# Shaping a minibinder against an expansin-like CBD domain

The target, an expansin-like CBD domain-containing protein from Actinomycetes: MRYTMNGIPGLNRLTVISNSRWPVKQVSIKGTNTGWLPMLRDVGMTFTTAALLEGQALSIKVVDTHDRTVTSNDVFPANWSFGQTATAPGF

The starting minibinder, 93 residues long: SRRRMRLLERLFKLILSVNSDLGKPNPSSVKYVEDAVKKMGDDERAEYVILFAKKLLRYLEFLKDDDDDEEFRRKIDESSERIRRGLEEVERA

The predicted pose of the binder on its target:
């Protein structure tokens, strides 16, 4: 899995590059101070939440169209910056 | 425009208030956004606040469609209405 967090303060845009044979169905994100939040697909492989995530370690959950799930816990450290890419084990 | 800028400031504060309901309040995340907004010029800040309000409305509708909890849905509707009203006031000013 490869994730890139883009955007500006308050307005995040997560790019998800999956290694699944099947398309991404759902993406969820969890900050240190949030629960699991579903992300709204914006354009193509980009996803967003209106929740503030700055200053929090981030975990990402990806579900494909065959209901296979990958969870990448704390894949972004709390000191992440916009433009940062993170990688984790795939499907 | 002094009225428009006042309405934008009210809308921005409302956005941050509604955002705290999406998760636990995080003072450092709020401060990060507030500090970024302070560095913007008036036109840039207006575009930012309007864009944020519109993205928040889209996200709130998305959350409501995904959750059957009546209390949560009612809170989403109330927050969305307040934000829509704030956007209309800014656009009319």
């Amino acid at each position: 899995m490869r994730y890139t967090m883009n955007g500006i303060p308050g307005l995040n845009r997560l790019t998800v590059i999956s290694n699944s044979r099947w398309p991404v169905k759902q993406v969820s994100i969890k900050g240190t101070n949030t629960g699991w939040l579903p992300m709204l697909r914006d354009v193509g492989m980009t996803f967003t939440t209106a929740a503030l995530l700055e200053g929090q370690a981030l975990s990402i959950k990806v579900v494909d169209t065959h209901d296979r799930t990958v969870t990448s816990n704390d894949v972004f450290p709390a000191n992440w910056s916009f433009g940062q890419t993170a990688t984790a084990p795939g499907f | 425009s002094r009225r428009r800028m006042r309405l934008l400031e009210r809308l921005f504060k409302l956005i941050l208030s509604v955002n705290s309901d999406l998760g636990k309040p995080n003072p450092s995340s709020v401060k990060y956004v507030e500090d970024a907004v302070k560095k913007m010029g008036d036109d840039e800040r207006a575009e930012y606040v309007i864009l944020f309000a519109k993205k928040l409305l889209r996200y709130l509708e998305f959350l409501k469609d995904d959750d059957d909890d009546e209390e949560f849905r009612r809170k989403i509707d109330e927050s969305s209405e307040r934000i829509r009203r704030g956007l209309e006031e800014v656009e009319r000013a």

The site lay mostly on target loops, around Ile8 to Leu11, Pro38 to Leu40 and Thr49 to Glu54, and the binder met it with three helices and a loop. Every structure and outcome here came from computation, not experiment. Each variant was built on the incumbent, the best design so far, and compared with it.

## 1. Tyr32 to Met

Mutating Tyr32 to Met in the binder's second helix left computed binding about the same. Tyrosine had rested against the target's Pro9 and Glu54, whereas methionine kept only Glu54. The ring seemed dispensable, and the starting design remained the incumbent.

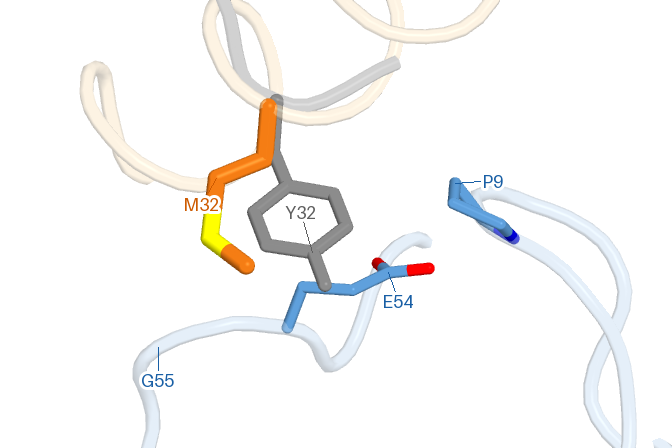
Tyr32 to Met beside target Pro9, Glu54 and Gly55, with the old side chain gray, the new one orange and the target's residues blue. The close-ups each come from a single predicted structure, whose polar contacts are dashed; the text follows the consensus of the predictions, so the two can differ.

## 2. Tyr48 to Arg

With Tyr48 to Arg, in the third helix, computed binding went down. Tyrosine had lain against the target's Ile8 and Leu11 while hydrogen bonding to the backbone of Pro9. Arginine retained only Ile8, probably because a flexible, charged chain suited this greasy patch poorly. It was dropped.

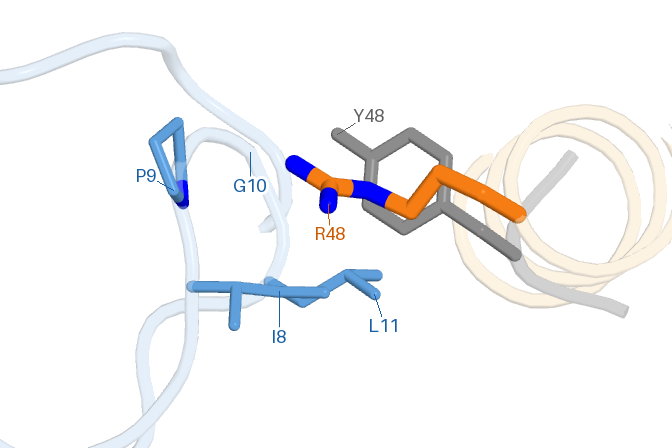
Tyr48 to Arg with target Ile8, Pro9, Gly10 and Leu11.

## 3. Ser28 to Lys

Ser28 to Lys, in the second helix, was computed to be favorable and gave a new incumbent. Serine had made no lasting contact, and lysine merely grazed the target's Glu54 and Gly55, while binder Asn26 settled against target Asn33. Attraction to the acidic Glu54 may have helped, though no salt bridge appeared.

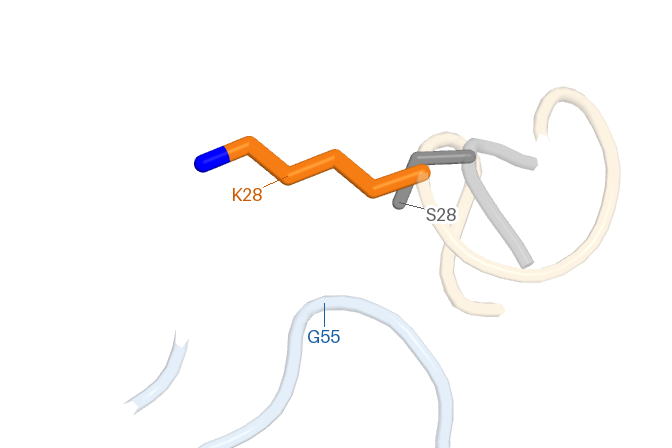
Ser28 to Lys near target Gly55.

## 4. Leu22 to Ile, Ser29 to Ala, Tyr59 to Asn

Together, Leu22 to Ile, Ser29 to Ala and Tyr59 to Asn scored far below the incumbent and were discarded. Isoleucine preserved the first helix's contact with target Ala51, but alanine lost serine's hydrogen bonds to target Gln56 and the Glu54 backbone. In the third helix, asparagine traded tyrosine's hydrogen bonds to target Pro38 and Thr49, and its packing, for a bond to the Ala50 backbone. No single mutation could be blamed.

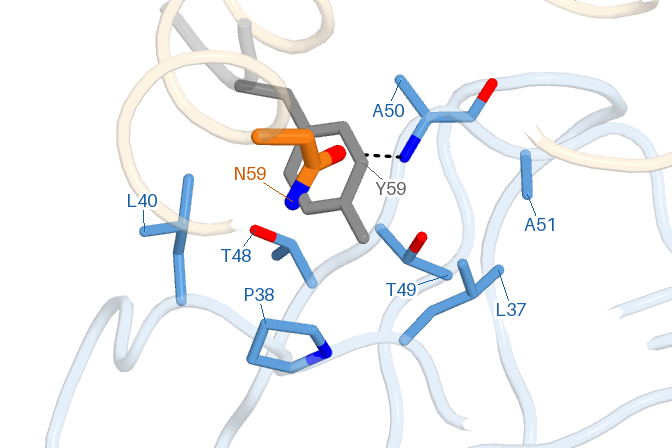
Tyr59 to Asn among target residues including Pro38, Thr49 and Ala50.

## 5. Tyr59 to Gln

On its own, Tyr59 to Gln was expected to reduce affinity sharply and was set aside. Glutamine still hydrogen bonded to the target's Thr49 and Pro38 backbone, but lost the ring's packing against Thr49 and Ala50. Binder Phe62 also slipped off target Met39. In these surroundings, the hydrogen bonds apparently could not make up for the missing packing.

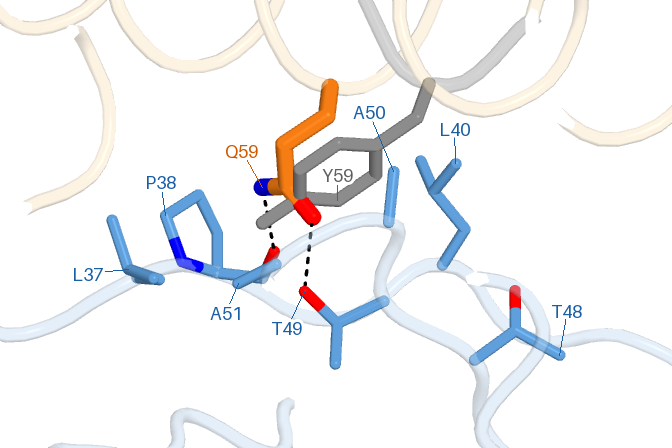
Tyr59 to Gln among target residues including Pro38, Thr49 and Ala50.

## 6. Leu16 to Val, Leu22 to Gln, Leu56 to Tyr

Computed binding fell when Leu16 to Val, Leu22 to Gln and Leu56 to Tyr were combined, so the incumbent stood. Valine sat more firmly against target Leu52, and tyrosine maintained the contact with target Ala50. The polar glutamine, however, left target Ala51, and binder Lys24 lost its backbone bond to target Asn33. Those losses were plausible causes, though neither was isolated.

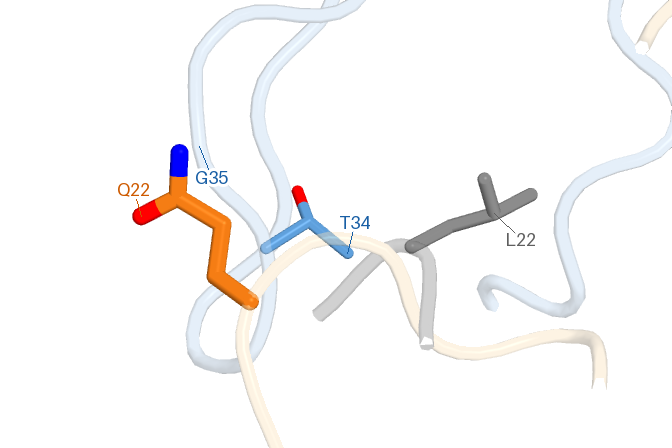
Leu22 to Gln near target Thr34 and Gly35, with the old binder laid onto the new pose.

## 7. Lys55 to Ile

Lys55 to Ile, in the third helix, was computed to be strongly unfavorable and went no further. Both side chains leaned on the target's Leu11, so the contacts did not explain the drop. Perhaps lysine's reach or charged tip mattered.

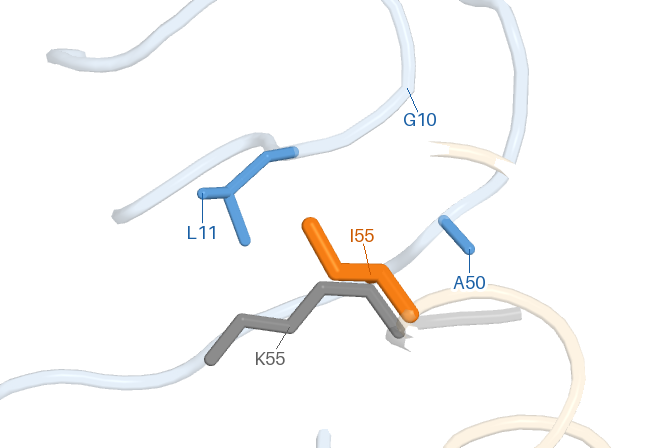
Lys55 to Ile with target Gly10, Leu11 and Ala50.

## 8. Gly23 to Phe

Gly23 to Phe, at the end of the first helix, scored above the incumbent and replaced it. Glycine had only brushed target Asn33, whereas the ring lay across target Leu37 and Ala51. Covering that hydrophobic surface evidently outweighed what the binder gave up: Leu22's contact with target Ala51, and those of Lys24 and Asn26 with target Asn33.

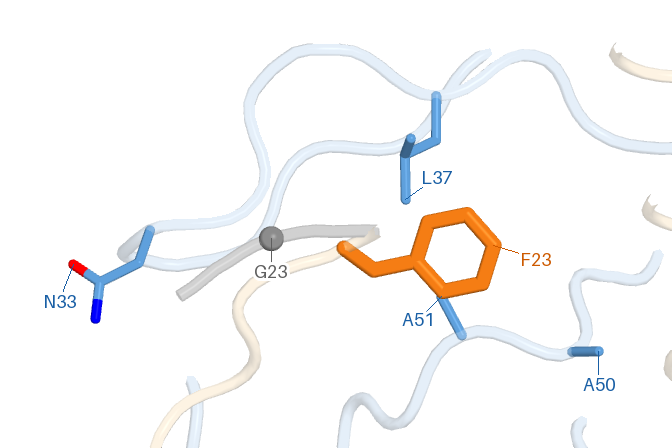
Gly23 to Phe with target Asn33, Leu37, Ala50 and Ala51.

## 9. Lys55 to Met, Leu56 to Ile, Tyr59 to Asp

The combination of Lys55 to Met, Leu56 to Ile and Tyr59 to Asp sent computed binding far down and was not kept. Methionine touched target Leu11 and Thr48 and removed a positive charge near target Arg13, while isoleucine nearly lost target Ala50. Aspartate bonded to the Ala50 backbone but gave up tyrosine's bonds to target Pro38 and Thr49. Placing an acid against backbone carbonyls may have been costly, though any of these mutations could have contributed.

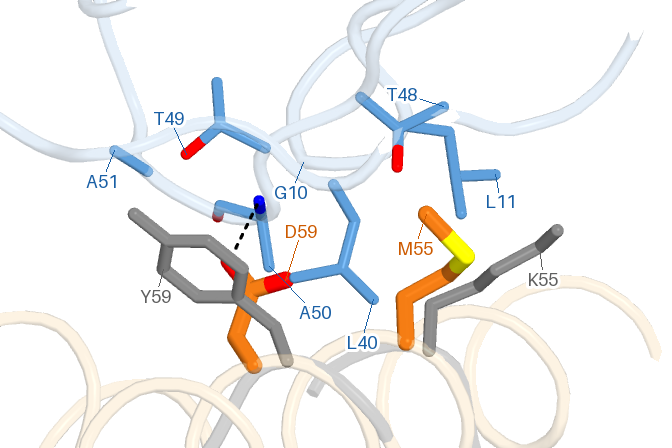
Tyr59 to Asp and Lys55 to Met with target residues including Leu11, Thr48, Thr49 and Ala50.

## 10. Phe23 to Tyr, Tyr48 to Leu, Leu56 to Lys

Phe23 to Tyr, Tyr48 to Leu and Leu56 to Lys were jointly expected to reduce affinity greatly, and the incumbent stayed. The new tyrosine held target Leu37 but exchanged Ala51 for Thr34, and lysine added a bond to the target's Ala50 backbone. Leucine scarcely reached target Ile8 and lost Pro9 altogether. That echoed the earlier loss of binder Tyr48, without proving it responsible here.

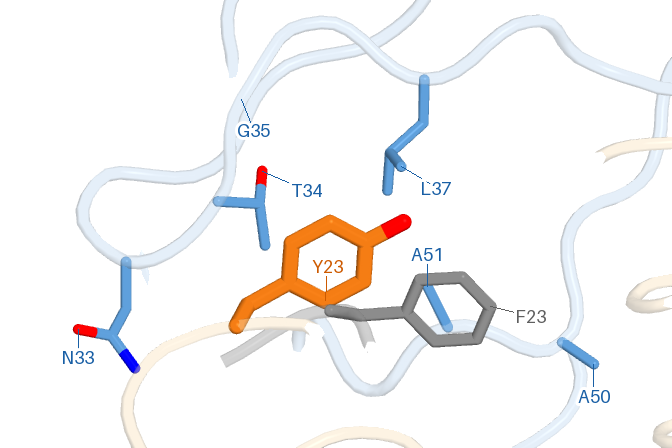
Phe23 to Tyr with target residues including Thr34, Leu37 and Ala51.

## 11. Tyr32 to Ala

Tyr32 to Ala scored level with the incumbent and was not adopted. Even a methyl group still met the target's Pro9 and Glu54. As with methionine, the result suggested that this position needed no aromatic bulk.

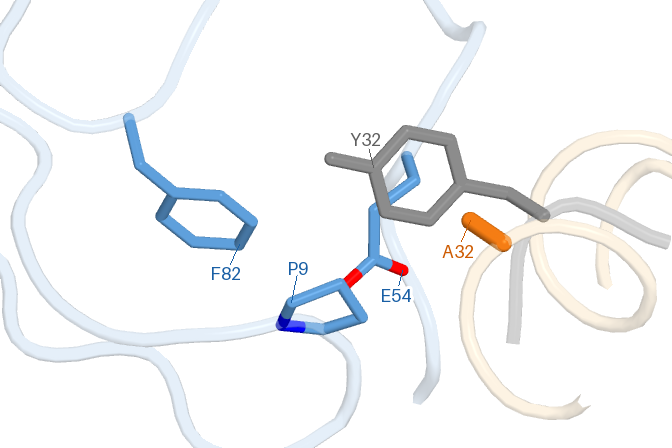
Tyr32 to Ala with target Pro9, Glu54 and Phe82.

## 12. Phe62 to Met

Computed binding hardly moved with Phe62 to Met in the third helix, so phenylalanine stayed. Methionine covered the same target residues, Pro38, Met39 and Leu40. This nonpolar stretch appeared to accept a flexible hydrophobic chain as readily as a ring.

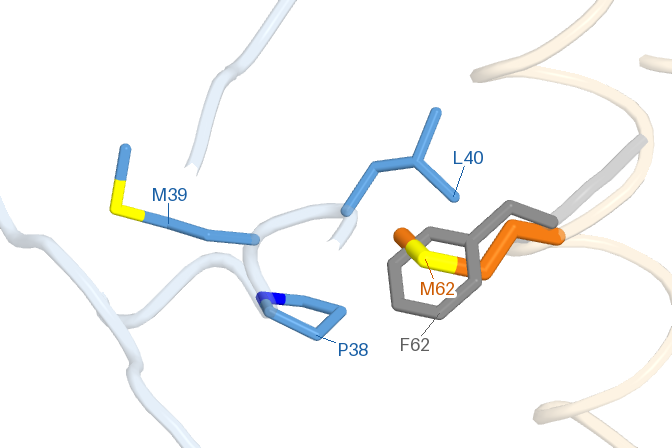
Phe62 to Met against target Pro38, Met39 and Leu40.

## 13. Asn26 to Thr

Asn26 to Thr, in the loop after the first helix, was computed to be roughly neutral and left the incumbent in place. Threonine kept asparagine's contact with target Gln56 and added a hydrogen bond to the target's Glu54 backbone. Binder Ser29 meanwhile lost its bonds to both residues, so gain and loss may have cancelled.

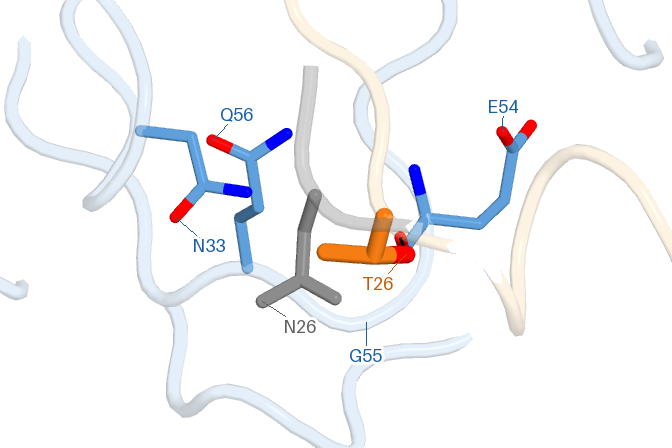
Asn26 to Thr with target Asn33, Glu54, Gly55 and Gln56.

## 14. Asn26 to Thr, Tyr59 to Gln, Phe62 to Met

Made together, Asn26 to Thr, Tyr59 to Gln and Phe62 to Met were expected to enhance affinity, and this variant became the incumbent. Threonine again bonded to the target's Glu54 backbone, and methionine covered target Pro38 to Leu40. Glutamine preserved tyrosine's hydrogen bonds and its packing against target Ala50, and added a bond to that residue's backbone. Binder Lys55 also gained a bond to the target's Gly10 backbone.

Singly, two of these mutations had been neutral and the glutamine strongly unfavorable, although it was tested before binder Phe23 arrived. The smaller side chains may have let the third helix seat differently, but the credit belonged to the combination in this background.

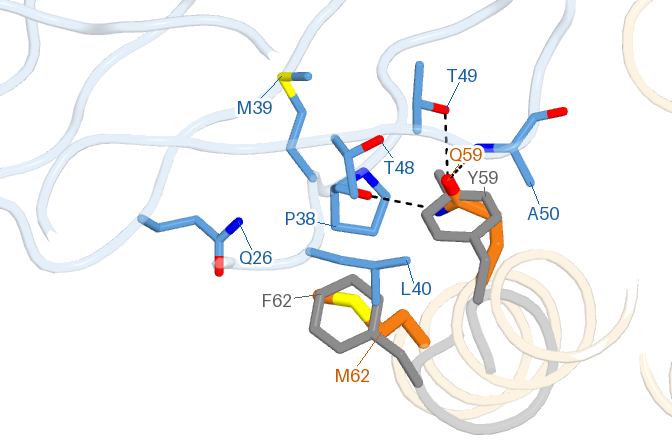
Tyr59 to Gln and Phe62 to Met with target residues including Pro38, Met39, Leu40, Thr49 and Ala50.

## 15. Phe23 to Asn, Tyr32 to Lys, Asp67 to Asn

A variant carrying Phe23 to Asn, Tyr32 to Lys and Asp67 to Asn scored below the incumbent and was rejected. Lysine formed a salt bridge with target Glu54, and binder loop position 67 still had no stable contact. Asparagine at position 23 kept target Ala51 but uncovered Leu37, the likeliest cost, though it was not tested alone.

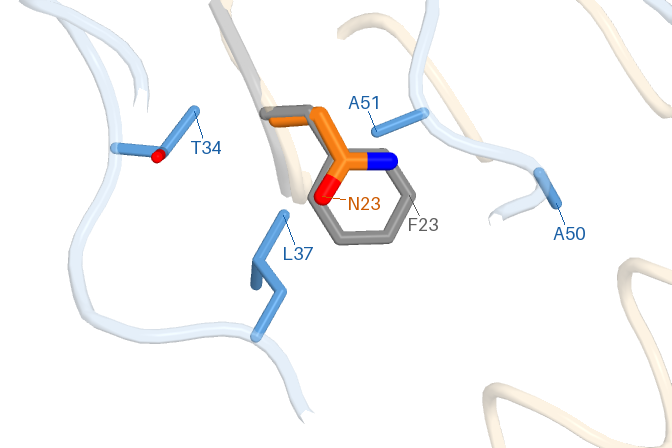
Phe23 to Asn with target Thr34, Leu37, Ala50 and Ala51.

## 16. Ser29 to Glu

Ser29 to Glu, in the second helix, lowered computed binding and was not retained. Glutamate touched target Leu52 and Glu54 as serine had, but brought a negative charge next to Glu54. Repulsion probably explained why binder Thr26 and Tyr32 both lost hold of that residue.

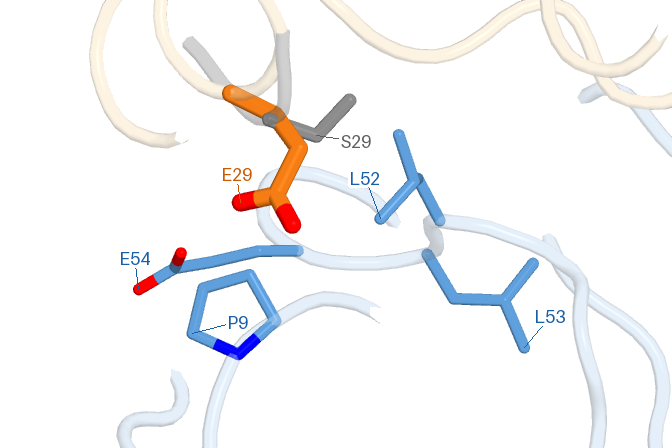
Ser29 to Glu with target Pro9, Leu52, Leu53 and Glu54.

## What the target wanted

The best design overall was variant 14, carrying Gly23 to Phe, Asn26 to Thr, Ser28 to Lys, Tyr59 to Gln and Phe62 to Met. It scored far above the start, with a confidently predicted interface.

Its sequence: SRRRMRLLERLFKLILSVNSDLFKPTPKSVKYVEDAVKKMGDDERAEYVILFAKKLLRQLEMLKDDDDDEEFRRKIDESSERIRRGLEEVERA

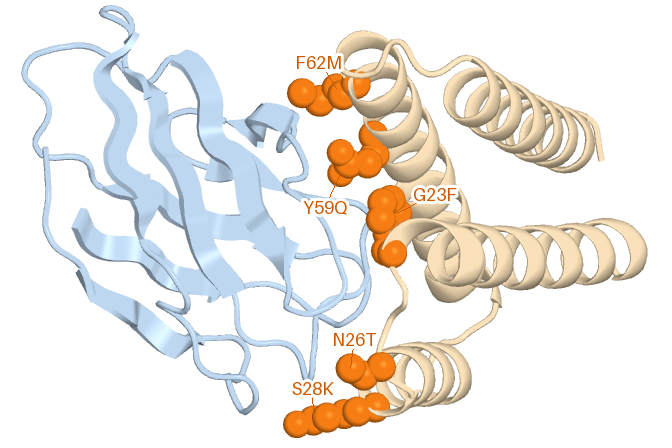
The whole final complex, target pale blue and binder pale orange, with side chains that differ from the start as orange spheres.

The predictions favored hydrophobic cover: binder Phe23 over target Leu37 and Ala51, binder Tyr48 on target Ile8 and Leu11, and Phe or Met at binder position 62 over target Pro38 to Leu40. They also favored polar groups that reached the target's backbone. Binder Asn19 bonded to target Ala50 and Leu52, and binder Lys55 to target Gly10 and Thr49. Binder position 59 suited tyrosine, or glutamine in the company of Phe23, Thr26 and Met62. Near target Glu54, they preferred binder Lys28 and the small, uncharged Ser29, while position 32 accepted Tyr, Met or Ala.

On the binder, the predictions argued against an acid at position 29, arginine at 48 and isoleucine at 55, and less directly against short polar residues at 23 or 59. They also cautioned against dismissing a mutation from one test, since its computed effect could depend on the rest of the design.